The binder covers a broad, partly hydrophobic surface of an alkylhydroperoxidase family enzyme with a CxxC motif, made up of several helices, a loop between helices and both ends of the chain. The binder itself is a 74-residue minibinder with two helices. All structures and binding effects here are model predictions, and none is an experimental finding.

Target sequence: MFDQNLKTKFYINHVEREDATGELKELYSHFPAEVMLPGMILIKSAVPELVRLNAEELAYFTKLPTISGKLITAIRYILAVRVHSAHCTNVNGGLLITMGMTEDMIAALLENEACDCFTDKENALIPFAVKATLSPDSVNREDMDKVRAVGWTDEELLQIVVAAINSLAGVNVFKVFQVKEK

Starting binder: SELTLEELLKFFKSLYEEAEDEYEDFVEEYEENGDPVDEEDIEEAREEYIDYIYHAMDEMWPYFVEAWEEKEEQ

Substitutions always refer to the binder. Each design is compared with the baseline, the best design up to that point.

With F12A, E40K and E48W, the binder's predicted hold on the target is about unchanged. In the first helix, A12 only grazes target V35, which the phenylalanine packed against. In the second, K40 loses contact with target K182, and W48 packs on target H87 where the glutamate made a hydrogen bond. New contacts elsewhere, including binder Y52 against target V91, may offset the losses. The starting design remains the baseline.

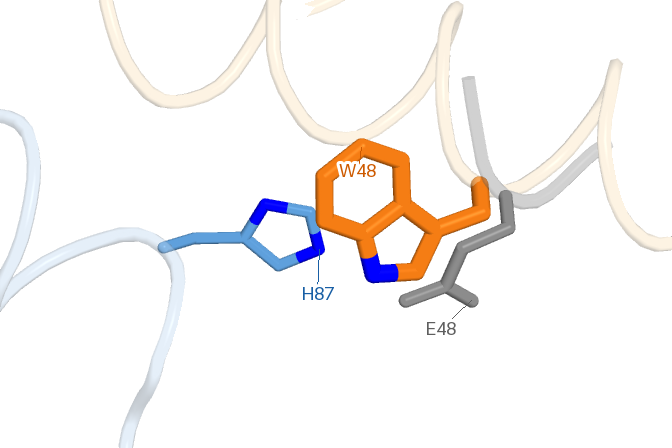
E48W beside target H87, with the old side chain gray, the new one orange and target residues blue. Dashes in these pictures mark polar contacts in a single prediction; a bond that most other predictions lack is treated as absent in the text.

In the R46L, M57T and W61I variant, the predicted hold is weaker, and the binder cannot be placed with confidence. All three sit in the second helix. R46 hydrogen-bonded to the backbone of target N5, M57 packed against target F31, V35, M36 and P38, and W61 against target F31, P38, I41 and L58. Shrinking the methionine and tryptophan plausibly underfills this hydrophobic patch, but there are no reliable new contacts to check that against. None is kept.

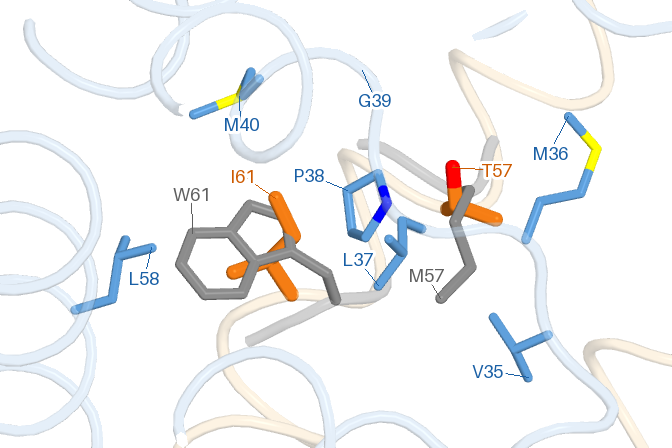
W61I and M57T with target V35 through M40 and L58.

The E47D variant shows essentially unchanged predicted binding. The second-helix glutamate only brushed target E181, whereas the shorter aspartate forms a salt bridge with target K182. An ion pair at a chain end may be too exposed to water to add much, and the baseline stands.

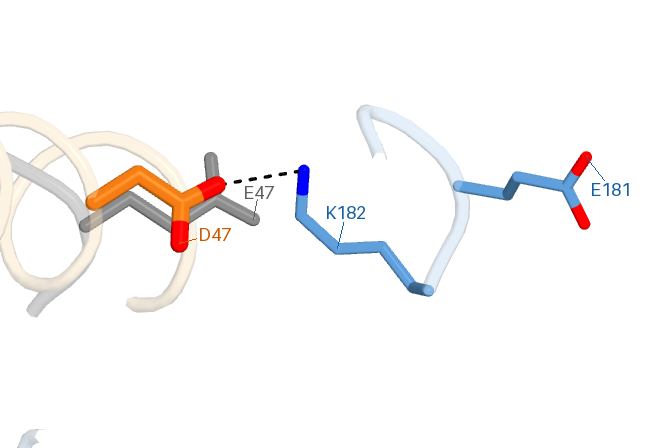
E47D near target E181 and K182.

In silico, the affinity of the L5P and E66I variant is on par with the baseline. Neither leucine nor proline at position 5, in the first helix, touches the target steadily. In the second helix, I66 packs on target T62 just as the glutamate did, while nearby binder E69 trades its salt bridge with target K63 for packing on target H30. Neither substitution carries forward.

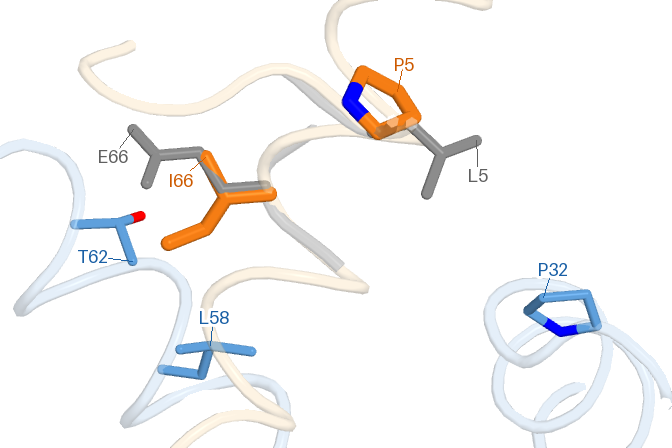
E66I and L5P with target P32, L58 and T62.

E69T appears to be neutral for predicted binding. The threonine, late in the second helix, gives up the salt bridge to target K63 and hardly reaches that residue. As in the previous design, this ion pair seems dispensable. The baseline keeps E69.

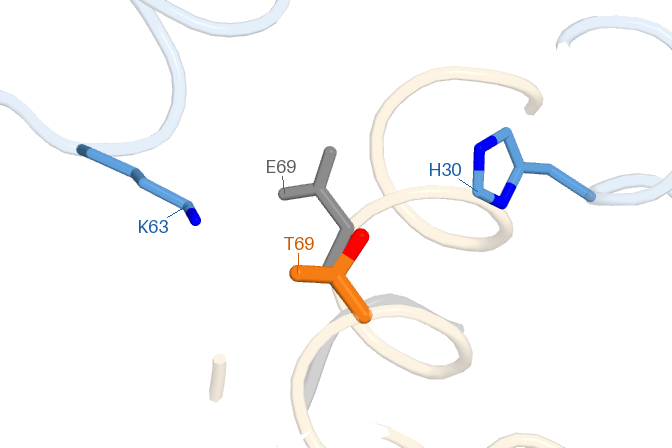
E69T near target H30 and K63.

With L5V and L8Y, both in the first helix, the predicted hold loosens. Position 5 still has no steady partner, while Y8 packs against target L95, which the leucine only skimmed. However, binder M60 loses its own packing on target L95, and binder Y63 its hydrogen bond to target T73. The bulkier ring may be crowding out better contacts. Both substitutions are dropped.

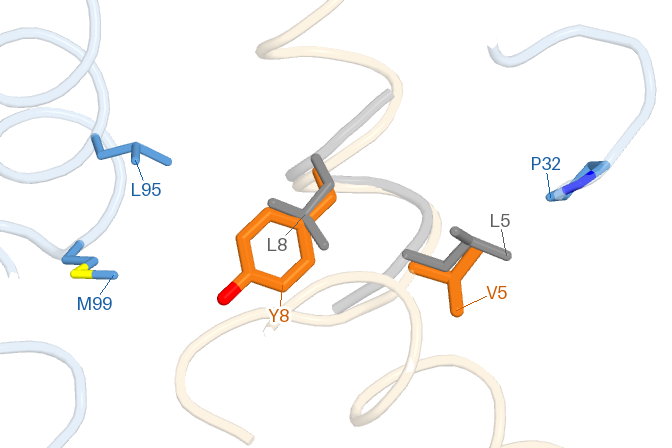
L8Y and L5V with target P32, L95 and M99.

In the F12Y variant, the predicted hold is stronger. The ring still packs on target V35, and the residue now hydrogen-bonds to the backbone of target M36. Tyrosine likely suits this spot because a loop can offer both hydrophobic side chains and unpaired backbone groups. Elsewhere, binder E2 gains hydrogen bonds to the backbone of target G69 and K70, while binder Y16 and Y49 leave target L6. This becomes the baseline.

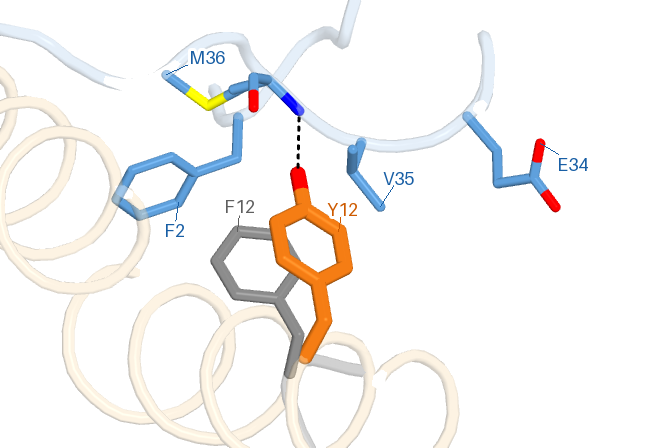
F12Y with target F2, E34, V35 and M36.

The E40D, D58E and E59G variant shows far poorer predicted binding. Along the second helix, D40 loses target K182. D58 hydrogen-bonded to the backbone of target G39 and M40, but the longer glutamate keeps that bond only with M40. G59 gives up a salt bridge with target R76 and most of the packing on target V91, and glycine also tends to destabilize helices. The changes at 58 and 59 look the likeliest causes, though neither is isolated. All three are discarded.

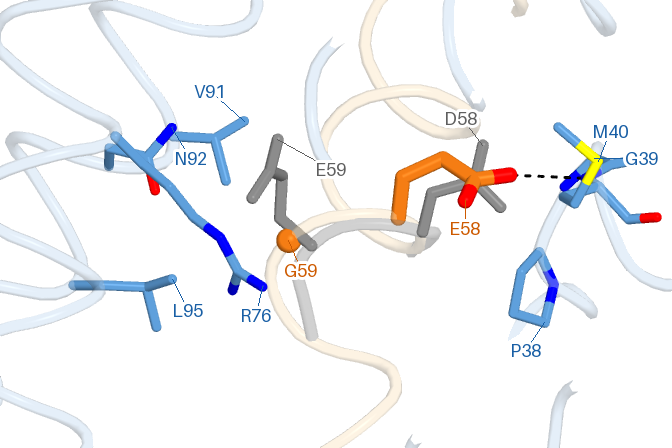
D58E and E59G with target P38, G39, M40, R76 and V91.

For E2F with D51N, computed affinity declines relative to the baseline. In the binder's N-terminal loop, E2 hydrogen-bonded to the backbone of target G69 and K70. A phenylalanine side chain cannot do that, and it only packs on G69. In the second helix, N51 preserves the aspartate's hydrogen bond to target Q178, so suspicion falls mainly on position 2. Neither is kept.

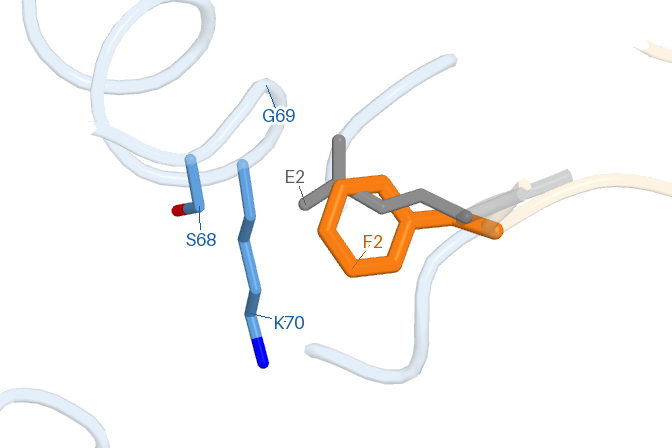
E2F beside target S68, G69 and K70.

Together, Y12Q, R46Q and M57I appear to compromise predicted binding severely. Q12 hydrogen-bonds to the backbone of target E34 instead of M36 and no longer packs on target V35. The branched I57 misses target F31 and L37, which the flexible methionine reached. Q46, like the arginine in this baseline, only grazes the target's N-terminal segment. Lost hydrophobic packing is a reasonable explanation, and the baseline stays.

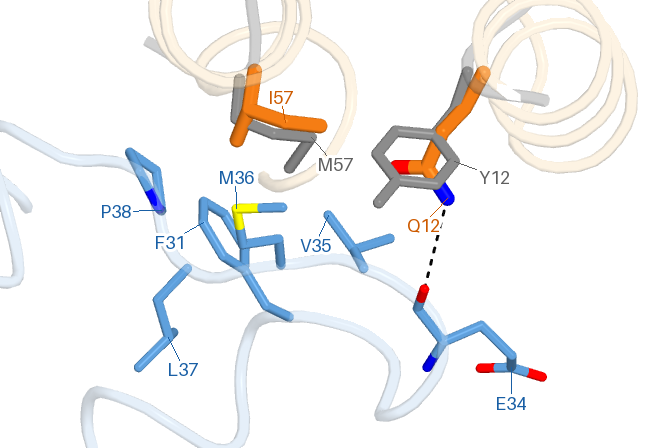
M57I and Y12Q with target F31 and E34 through P38.

With F64Y, the predicted hold loosens. This second-helix phenylalanine packed against target F31, P32 and V35, while tyrosine retains only F31. Unlike at position 12, the added hydroxyl finds no hydrogen-bond partner on the target, so it probably just disturbs a nonpolar fit. F64 stays.

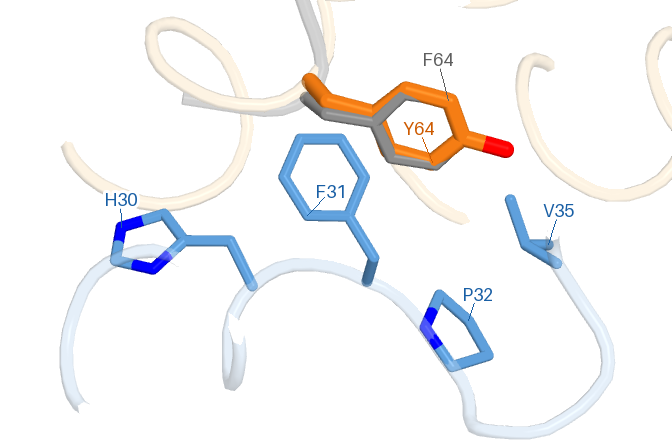
F64Y with target H30, F31, P32 and V35.

In the Y54H variant, the predicted hold is about the same. The smaller ring, in the second helix, still packs on target M36, G39 and F174. It loses target L42 but hydrogen-bonds to target T8 and the backbone of target L37. Polar contacts seem to compensate for reduced packing, and the baseline is unchanged.

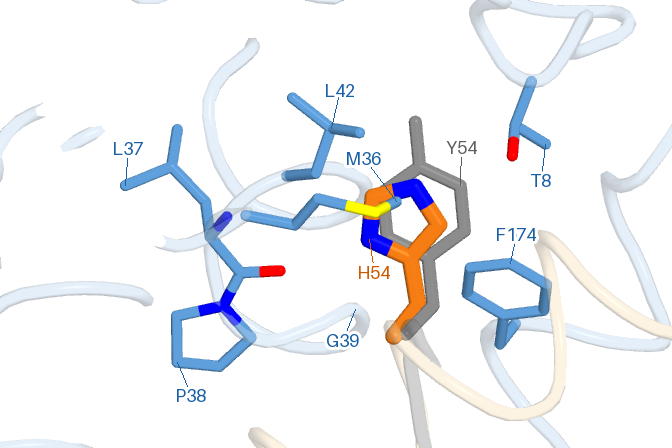
Y54H with target T8, M36, L37, G39, L42 and F174.

The R46Q, Y54H and W68Y variant shows better predicted binding. Where arginine made only glancing contact, Q46 now packs on target F2, D3 and L6 and hydrogen-bonds to the D3 backbone. H54 again bonds to the backbone of target L37, and Y68, late in the second helix, packs on target H30 as tryptophan did. Y54H alone was neutral, which points toward the other substitutions or the combination. Q46 has the clearest new contacts, but it did not make them alongside Y12Q and M57I, so they seem to depend on context. All three enter the baseline.

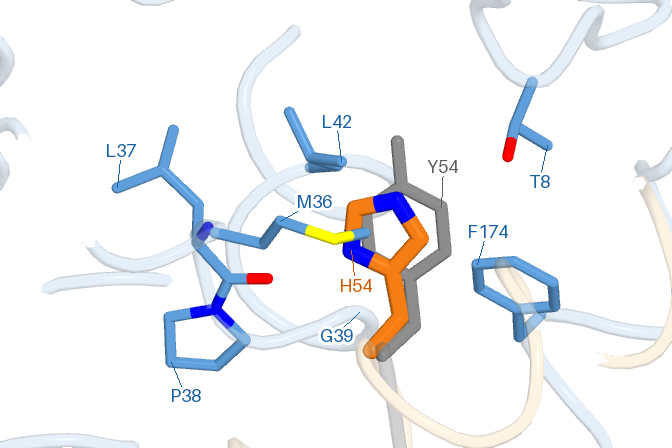
Y54H with target T8, M36 through G39, L42 and F174.

In silico, the affinity of the L5M and E59I variant improves over the baseline. M5 packs on target P32, which leucine scarcely reached. I59 gives up the salt bridge with target R76 but adds target C88 to its packing on V91, and neighboring binder M60 packs on target L95 again. Position 59 may therefore need nonpolar bulk more than charge, which would also fit the glycine design, although the gain cannot be divided between the substitutions. Both carry forward.

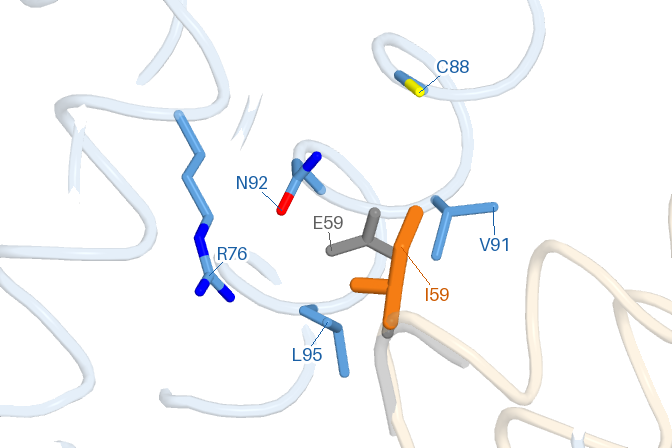
E59I with target R76, C88, V91, N92 and L95.

I50M appears to be neutral for predicted binding. In the second helix, methionine keeps the isoleucine's packing on target F2 and M36 and extends to target Q4 and L6. Meanwhile, binder E20 and E24 lose hydrogen bonds to the backbone of target F2 and M1, so contacts seem to be rearranged with little net gain. I50 stays.

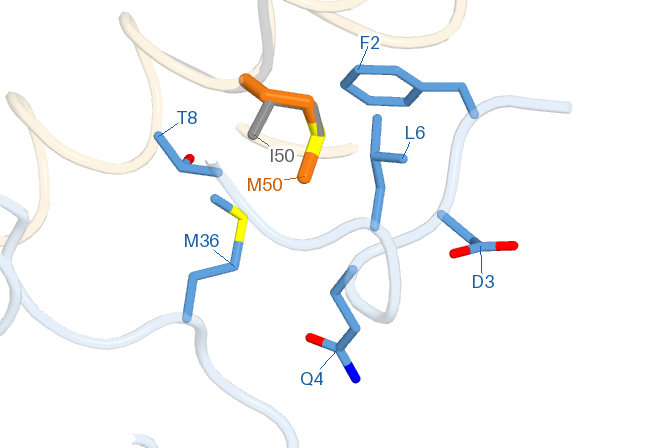
I50M with target F2, Q4, L6 and M36.

With L3R, E47D and E69I, the predicted hold loosens. In the N-terminal loop, L3 packed against target T98 and M99. The charged arginine makes only slight contact there, and binder E2 loses its hydrogen bonds to the backbone of target G69 and K70. D47 keeps the salt bridge to target K182 that E47 makes in this baseline, and I69 loses a marginal contact with target K63. Earlier substitutions at 47 and 69 were neutral, making L3R the likeliest cause. None is kept.

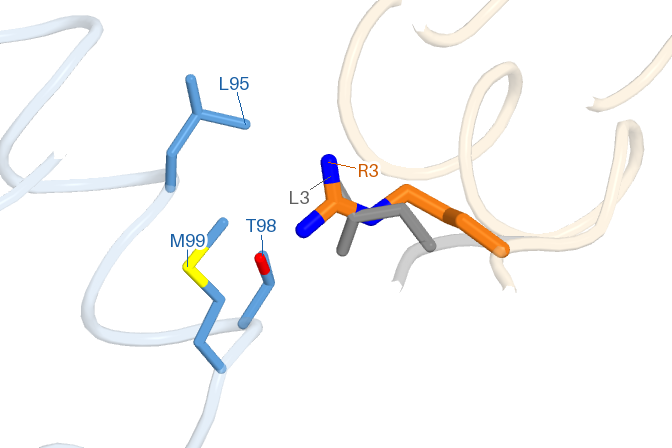
L3R beside target L95, T98 and M99.

The best design overall carries L5M, F12Y, R46Q, Y54H, E59I and W68Y. It is predicted to bind far better than the starting design, with a confidently modelled interface.

Final binder: SELTMEELLKFYKSLYEEAEDEYEDFVEEYEENGDPVDEEDIEEAQEEYIDYIHHAMDIMWPYFVEAYEEKEEQ

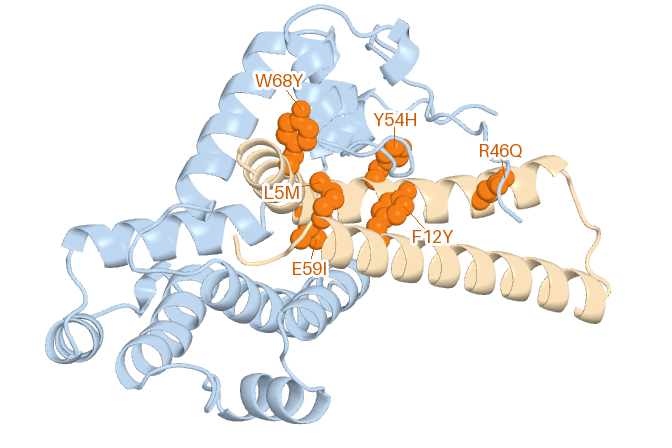
The final complex, with the target pale blue, the binder pale orange and side chains that differ from the start as orange spheres.

For this target, the predictions favor binder M57, W61 and F64 as a large hydrophobic cluster around target F31, V35 and P38, with methionine at 5 reaching target P32. They also favor nonpolar side chains at binder 3 and 59, facing target T98 and M99 and target C88 and V91, respectively.

The favored polar groups mostly meet target backbone: binder Y12 at M36, H54 at L37, D58 at G39 and M40, E2 at G69 and K70, and Q46 at D3. Apart from Y12, these preferences rest on combined substitutions, so they are less certain.

The predictions argue against a hydroxyl at binder 64 and, more tentatively, against small or branched residues at 57 and 61, a longer acid at 58, glycine at 59, an aromatic at 2 or 8, and arginine at 3. Salt bridges to target K63 and K182 seem to matter little compared with close nonpolar packing and well-placed hydrogen bonds to the target's backbone.